The binder, an antibody Fv, covers a surface of a VRR-NUC domain-containing protein where helices, short stretches of strand and their connecting loops come together. The surface mixes charged side chains with nonpolar ones. Every structure and outcome here comes from computation, and no affinity has been measured.

Target sequence: MKEKTFENKIKGFLKDNNCYFIKYWGGGYFTESGVPDLLVCCNGYFLGLEIKADNGIVSDLQKYNIEQIKKAGGMAMVVYPKDFDRLKELIRRLNNE

Starting design: VH: EVQLQESGPSLVKPSQTLSLTCSVTGDDVDLLPRSWIRKFPGNKLEYMGYIQDDEHSFYHPSLKSRISITRDTSKNQYYLQLNSVTTEDTATYYCASFPLTVWGAGTTVTVSS VL: DIVLTQSPATLSVTPGDSVSLSCRASQSISNRLHWYQQKSHESPRLLIKYASRRMSGIPSRFSGSGSGTDFTLSINSVETEDFGMYFCQQSYQRLLTFGGGTKLEIK

A model of the two together, with the target as the first chain:
């Protein structure tokens, strides 16, 4: 599955489950590199989602940003298509479902 | 259905290490952060801390020098270790998951000579 | 630490009475205040999240209000199953803290 197609599936699920999210667009002069693709607020919890296609590689900078989110008390997850059911379960649990 | 169950000794001597296990069924222990909470005699609740993953934990500042929360994903368990206990550590210990809606039944630990 | 002060420590009431339980925070915690019930020999049960949002399955006689530093749990027409301990808990900081509890007991 292509990364964009998978990202759209995730956005659809987040929208249907009352999560606030934004797509982080890296690559501008004043933007941070390696920030997770989706920045999510779910029932008061911060969740960074790094979205990958089936064979996508997580860069060292992406790993660094995931680590910084966790050190700050947030959550972060690398999400391959095989992880979608696990992500859905996490979101439902954070929403007290 | 997600369920959490505490296990461990009911009696620990002062200066020893208190070790408790939380067994998780119904989800994977690494799905979301897992917590330990204790209730002292007199009904005071204290949040002891949580584990997010093997490299990221948060501990109550007053316990930081003697607490460790760890997990074993192959057994679907997570653990509390509290070193150098005193009678002030006598409490009912609960495991719980974020966002603190699923709790274990609790296990009472007495620290006494 | 964010200190939560609950009052009164004990409420002795007859079933059918209406009561209010107070929780005051040592600093503003926005709406990040939650209410738990704990009956004898049970684990805590979440009643109200975010000051006023009743959890699914919680009777409508329970309601919560407040923001900032002052919060109230109200029980209209107390029933016999409502007796037990009530705790407030804040999630404004990751060091979660609980109030000292209010015991609701039969008069």
């Amino acid at each position: 599955m292509k990364e964009k197609t998978f990202e759209n599936k995730i956005k659809g699920f987040l929208k249907d489950n009352n999560c606030y999210f934004i797509k982080y667009w890296g690559g501008g002069y004043f933007t941070e590199s390696g920030v997770p693709d989706l920045l999510v607020c779910c029932n008061g919890y911060f969740l960074g989602l790094e979205i990958k296609a089936d064979n996508g590689i997580v860069s060292d900078l992406q790993k660094y940003n995931i680590e910084q989110i966790k050190k700050a008390g947030g959550m972060a997850m690398v999400v391959y298509p095989k992880d979608f059911d696990r992500l859905k379960e996490l979101i439902r649990r954070l929403n007290n479902e | 259905e997600v369920q959490l169950q505490e296990s461990g000794p009911s009696l620990v001597k002062p200066s020893q290490t208190l070790s408790l296990t939380c067994s998780v069924t119904g989800d994977d222990v690494d799905l979301l952060p897992r917590s330990w909470i204790r209730k002292f005699p007199g009904n005071k609740l204290e949040y002891m801390g949580y584990i997010q993953d093997d490299e990221h934990s948060f501990y109550h500042p007053s316990l930081k020098s003697r607490i460790s929360i760890t997990r074993d994903t192959s057994k679907n368990q997570y653990y509390l270790q509290l070193n150098s206990v005193t009678t002030e550590d006598t409490a009912t210990y609960y495991c719980a998951s974020f966002p603190l809606t699923v709790w274990g039944a609790g296990t009472t630990v007495t620290v006494s000579s | 630490d964010i200190v939560l002060t609950q009052s009164p420590a004990t409420l002795s009431v007859t079933p059918g009475d209406s009561v209010s339980l107070s929780c005051r925070a040592s600093q503003s915690i926005s709406n990040r205040l939650h209410w738990y019930q704990q009956k004898s020999h049970e684990s805590p049960r979440l009643l109200i999240k975010y000051a006023s949002r009743r959890m699914s399955g919680i009777p409508s006689r329970f309601s919560g209000s407040g923001s900032g530093t002052d919060f109230t749990l109200s029980i209209n027409s107390v029933e016999t199953e409502d007796f037990g301990m009530y705790f407030c808990q804040q999630s404004y900081q990751r060091l979660l803290t609980f109030g000292g509890g209010t015991k609701l007991e039969i008069k």

Numbering is sequential along each chain. Binder residues are marked heavy or light, and all others belong to the target.

At the start, CDR-H1 lies against the target helix bearing Arg86, Glu89, Leu90 and Arg93, while CDR-H2 meets Lys70 and Lys71 on another helix. CDR-H3 rests on Tyr45 and Asn96, and the light chain reaches Asn43, Lys71, Gly73 and Asn96.

In trial 1, the light M55R variant shows poorer predicted binding than the starting design. Light Met55, in CDR-L2, packs against Asn96, whereas the arginine forms a salt bridge with the terminal Glu97. Light Arg53 gains a hydrogen bond to Asn43, and heavy Val2 loses touch with Arg93. The new charge pair may be too exposed to water to repay the lost packing. The starting design stays.

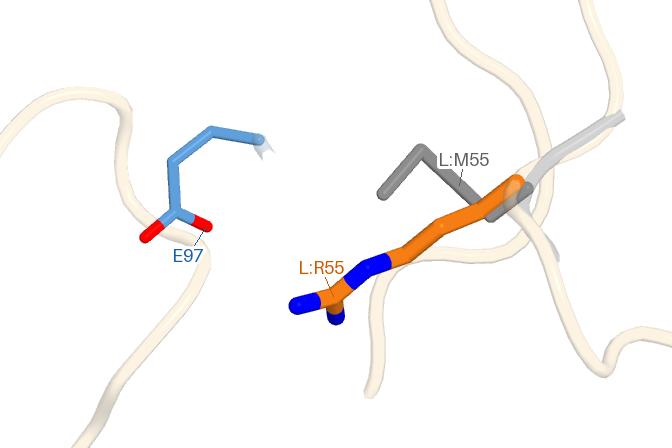
Light M55R near target Glu97, with the old binder laid onto the new pose, the old side chain in gray, the new one in orange and the target in blue. In every panel, a dashed line is a polar contact in that particular model; the text counts only contacts that most of the models share.

Trial 2 models heavy D54E, which appears to enhance binding. Neither the aspartate nor the longer glutamate at this CDR-H2 position holds a steady contact with the target, so the contacts do not explain the gain. The substitution is carried forward in the best design so far.

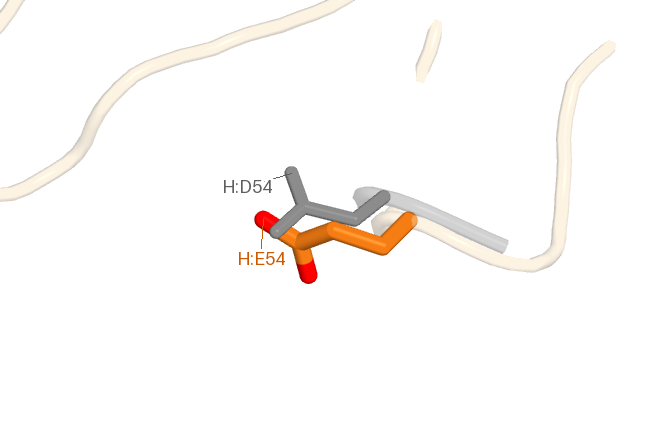
Heavy D54E, with no target residue close enough to be drawn.

With heavy V102W + light R32Y + light M55Y in trial 3, engagement with the target likely fades sharply. In CDR-H3, heavy Val102 only grazes Arg93, while the tryptophan lies against Arg93, Asn96 and Glu97. Light Tyr32 brushes Gly44 as the arginine does, and light Tyr55 keeps the packing on Asn96. Nearby contacts rearrange, with heavy Leu32 gaining Leu94 as heavy Pro99 loses it. The added bulk may crowd the end of the helix, but no single substitution can be blamed, and none is kept.

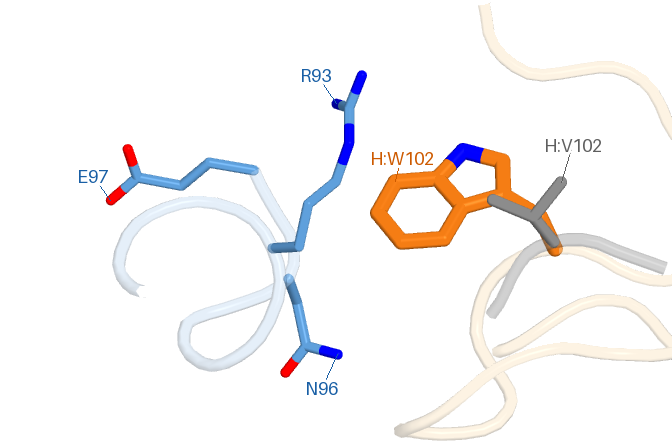
Heavy V102W with target Arg93, Asn96 and Glu97.

The heavy L32S variant of trial 4 shows much poorer predicted binding. Heavy Leu32, in CDR-H1, packs on Leu90 and Arg93, but the small, polar serine scarcely reaches Leu90. The backbone hydrogen bond from heavy Asp30 to Arg86 also goes, as does the bond from light Lys49 to Asn96. The leucine's nonpolar bulk probably helps seat the loop on the helix, and it is retained.

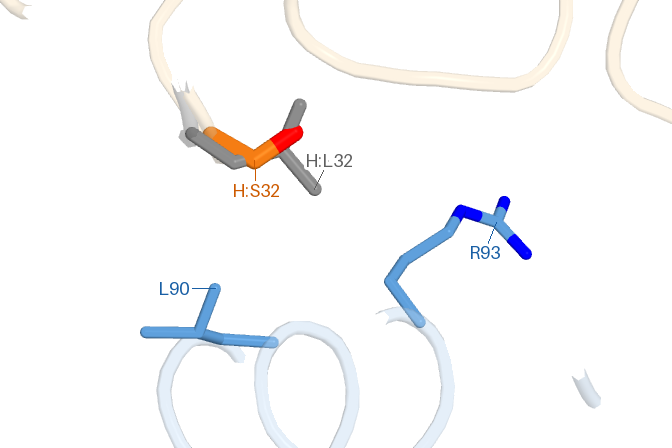
Heavy L32S with target Leu90 and Arg93.

Trial 5 models light M55R, now alongside heavy Glu54, and it appears to impair binding. The arginine gives up the methionine's packing for a glancing contact with Asn96 and forms no salt bridge. A charge without a partner seems a poor trade here, so the methionine stays.

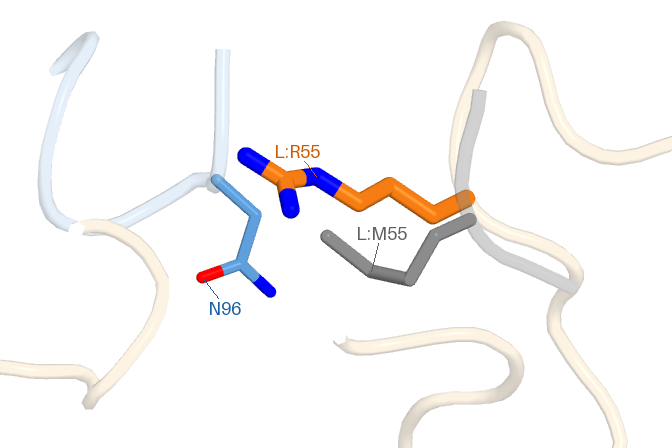
Light M55R with target Asn96.

With heavy H56Y in trial 6, engagement likely falls steeply. Heavy His56, in CDR-H2, hydrogen-bonds to the backbone of Glu67 and packs on Glu67, Lys70 and Lys71. Tyrosine keeps the lysine contacts but loses Glu67, and light Lys49 again loses its bond to Asn96. Histidine's compact ring probably places a polar atom where the longer tyrosine cannot. The substitution is dropped.

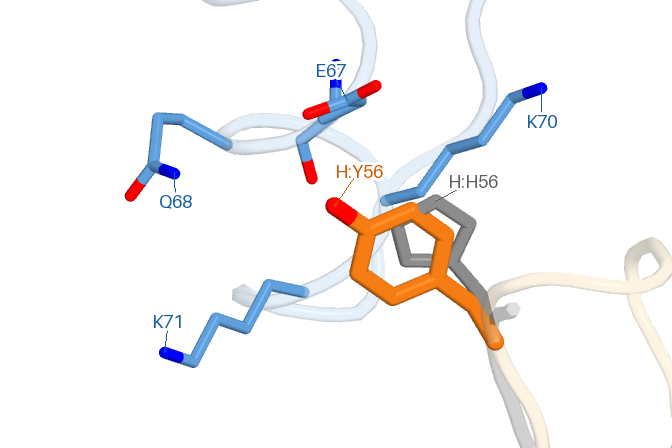
Heavy H56Y with target Glu67, Gln68, Lys70 and Lys71.

In trial 7, the light M55Y variant shows poorer computed binding. Tyrosine packs on Asn96 much as methionine does, but the hydrogen bond from light Lys49 to that residue disappears. The rigid ring may disturb this neighboring contact, although the same bond survives beside light Tyr55 in trial 3. The best design so far is unchanged.

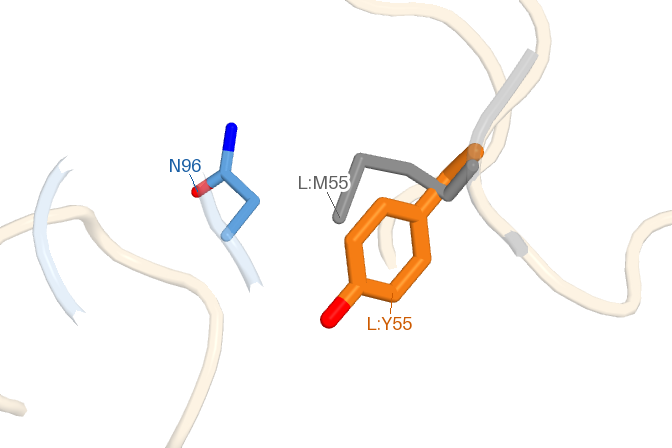
Light M55Y with target Asn96.

Trial 8 models heavy S57T, which appears to leave binding about the same. Neither side chain at this CDR-H2 position has a lasting contact with the target, so the extra methyl group presumably has little to act on. The serine stays.

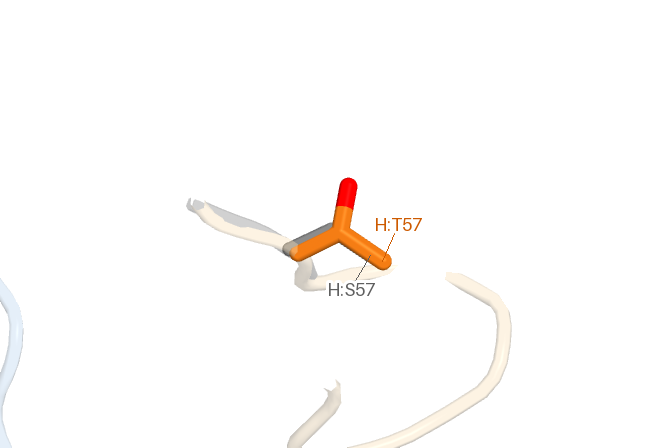
Heavy S57T, with no target residue near enough to be shown.

The engagement of the heavy L31V variant in trial 9 likely weakens greatly. Heavy Leu31, in CDR-H1, lies across Arg86, Glu89 and Leu90. With valine, the complex cannot be placed with confidence, so its contacts are uncertain. A shorter side chain that branches next to the backbone may fill this patch poorly. The leucine is kept.

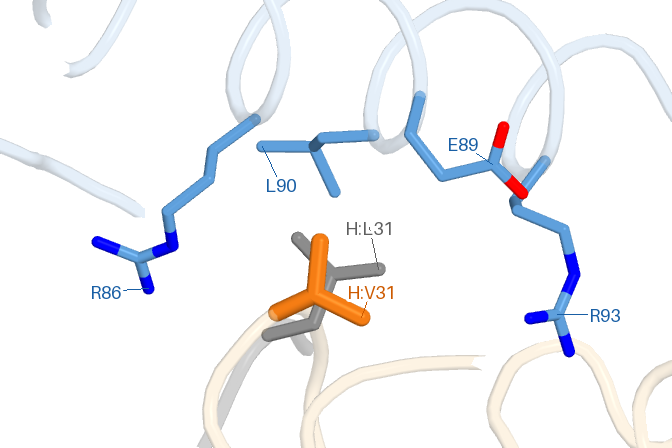
Heavy L31V with target Arg86, Glu89, Leu90 and Arg93.

In trial 10, the heavy D27G variant shows poorer predicted binding. Heavy Asp27, in CDR-H1, forms a salt bridge with Arg93 while sitting close to the like-charged Glu89. Glycine removes both interactions, and heavy Phe98 also comes away from Tyr45. The salt bridge seems worth more than the repulsion costs, though glycine may loosen the loop as well. The aspartate remains.

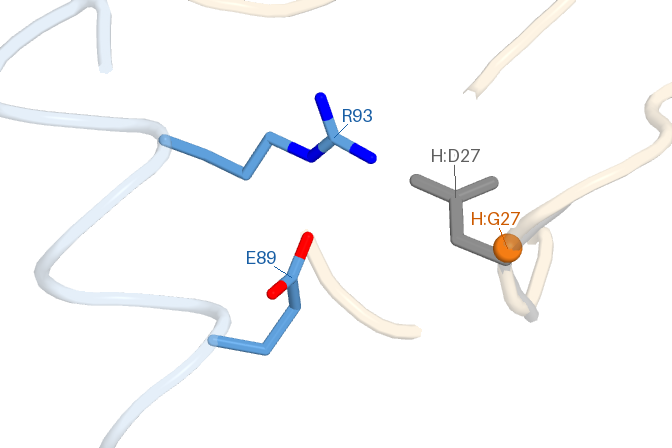
Heavy D27G with target Glu89 and Arg93.

Trial 11 models heavy Y50R + S97G + P99F, and the combination appears to impair binding severely. Heavy Arg50 in CDR-H2 and heavy Gly97 in CDR-H3 lose their predecessors' faint contacts with Gly73 and Arg93, respectively. Heavy Phe99 keeps the proline's packing on Tyr45 and Leu94 and extends to Glu97. Light Lys49 gains a salt bridge to Glu97, but heavy Pro33 leaves Met75 and heavy Val2 leaves Arg93. The individual effects cannot be separated, and the set is discarded.

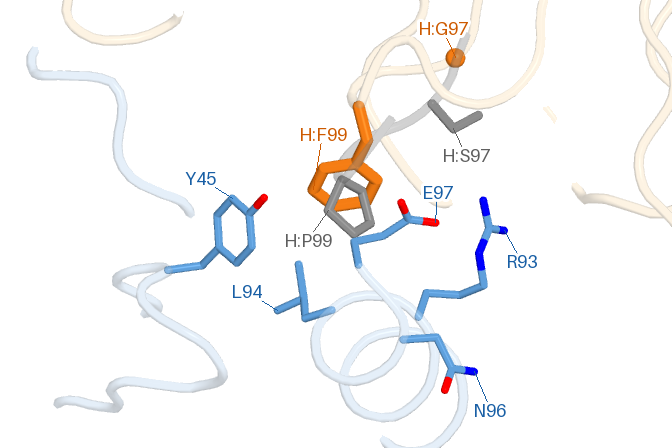
Heavy P99F + S97G with target Tyr45, Arg93, Leu94, Asn96 and Glu97.

With heavy P33E in trial 12, engagement likely drops markedly. Heavy Pro33, in CDR-H1, rests on Met75 in a target strand, and the glutamate variant yields no reliable pose. Putting a charge against a nonpolar side chain while removing proline's backbone restraint could account for this. The proline stays.

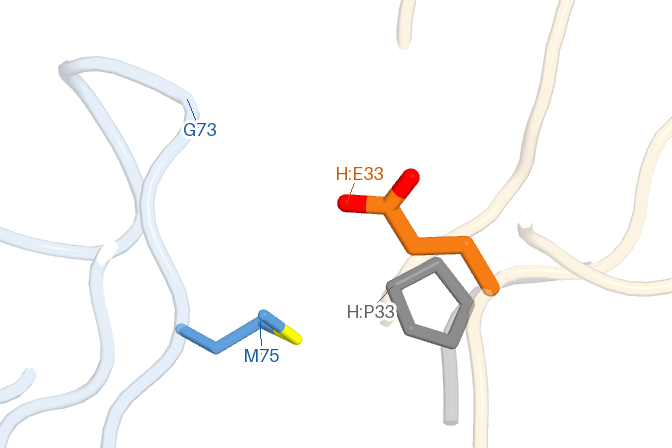
Heavy P33E with target Gly73 and Met75.

In trial 13, the heavy L31V + heavy Y50F + light K49Q variant shows far poorer predicted binding. Heavy Val31 touches Glu89 and Leu90 but misses Arg86, and heavy Phe50 loses the tyrosine's slight contact with Gly73. In the framework, light Gln49 still hydrogen-bonds to Asn96 but lacks the lysine's packing there and its bond to the Asn95 backbone. Heavy Leu32 also slips off Leu90. Trial 9 suggests that the valine could be enough to cause the decline, though the others may contribute. None is carried forward.

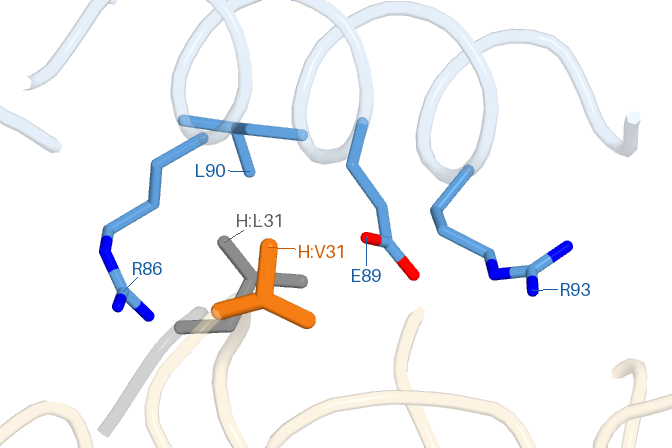
Heavy L31V with target Arg86, Glu89, Leu90 and Arg93.

Trial 14 models heavy P99G, which appears to enhance binding. The proline's packing on Tyr45 and Leu94 gives way to a hydrogen bond between the glycine backbone and Glu97. Heavy Ser97 also bonds to Glu97, heavy Leu32 trades Leu90 for Glu97, and heavy Leu31 reaches Arg93. Glycine has the backbone NH that proline lacks and takes up little room, which may let the target's terminus settle against CDR-H3. It joins heavy Glu54 in the best design so far.

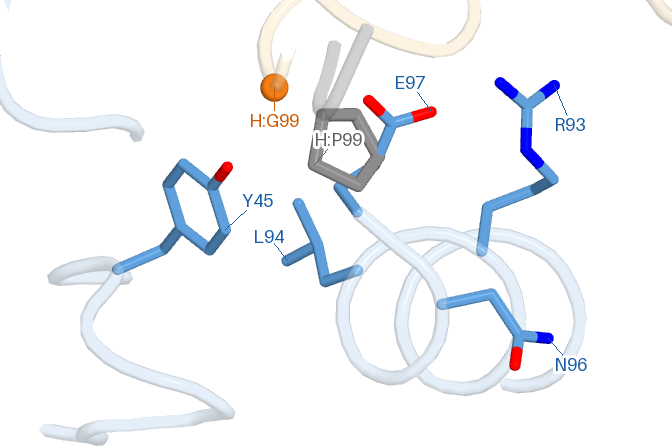
Heavy P99G with target Tyr45, Arg93, Leu94, Asn96 and Glu97.

With light R54L in trial 15, engagement likely remains steady. This CDR-L2 position makes no consistent target contact as either arginine or leucine, which fits its apparent indifference to charge. The substitution is not adopted.

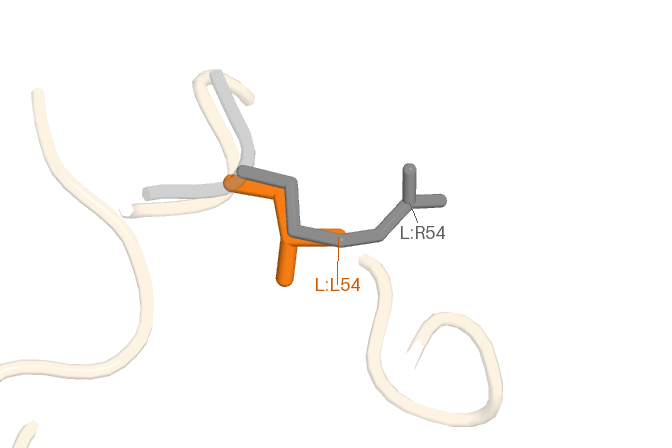
Light R54L, with no target residue within drawing range.

In trial 16, the heavy E55K + heavy S57T + light M55R variant shows better predicted binding. In CDR-H2, heavy Glu55 sits near the like-charged Glu67, and lysine removes that repulsion while only skimming the residue. Heavy Thr57 stays clear of the target. Light Met55 now barely reaches Asn96, whereas the arginine hydrogen-bonds to its side chain and backbone, and light Lys49 loses its packing on Glu97. Arginine may suit this position better once heavy Gly99 has rearranged the contacts at the terminus, or the gain may come from the charge reversal. No variant isolates the cause, and all three substitutions are kept.

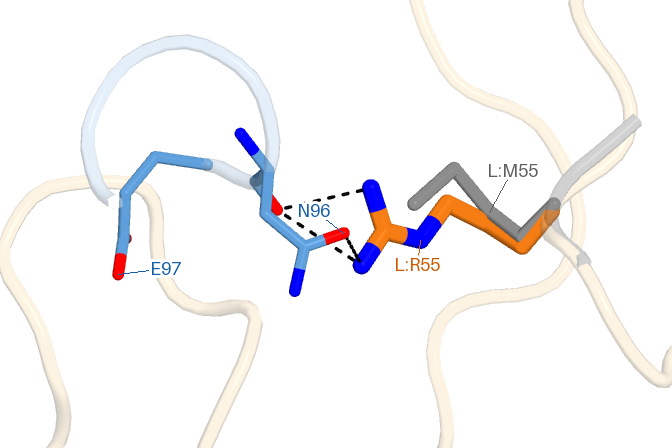
Light M55R with target Asn96 and Glu97.

The best design overall carries heavy D54E + E55K + S57T + P99G and light M55R. It is predicted to bind far better than the starting design, with a confidently modeled interface.

Final design: VH: EVQLQESGPSLVKPSQTLSLTCSVTGDDVDLLPRSWIRKFPGNKLEYMGYIQDEKHTFYHPSLKSRISITRDTSKNQYYLQLNSVTTEDTATYYCASFGLTVWGAGTTVTVSS VL: DIVLTQSPATLSVTPGDSVSLSCRASQSISNRLHWYQQKSHESPRLLIKYASRRRSGIPSRFSGSGSGTDFTLSINSVETEDFGMYFCQQSYQRLLTFGGGTKLEIK

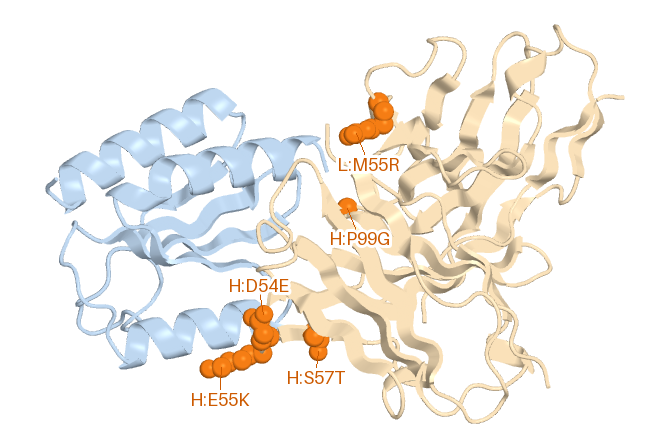
The whole final complex, with the target in pale blue, the binder in pale orange and the side chains that differ from the start as orange spheres.

Against this target, the predictions favor an acidic CDR-H1 with nonpolar anchors. Heavy Asp27 pairs with Arg93, and heavy Asp28 and Asp30, though never varied, pair with Arg86. Full-length leucines at heavy 31 and 32 cover the same helix, and heavy Pro33 and Phe98 supply nonpolar surface for Met75 and Tyr45. At the other helix, the favored design has heavy Asp53 against Lys70, a compact hydrogen-bonding histidine at heavy 56, and glutamate at heavy 54 for reasons the contacts leave open.

At the terminus, the models favor glycine at heavy 99, with heavy Ser97, heavy Thr101 and light Lys49 offering hydrogen bonds to Glu97. Lysine at heavy 55 and arginine at light 55 are supported only as part of the final combination, and the arginine alone is unfavorable in designs with heavy Pro99. The predictions argue against shortening the CDR-H1 leucines, removing the acid at heavy 27, placing glutamate against Met75, and putting tyrosine at heavy 56 or light 55.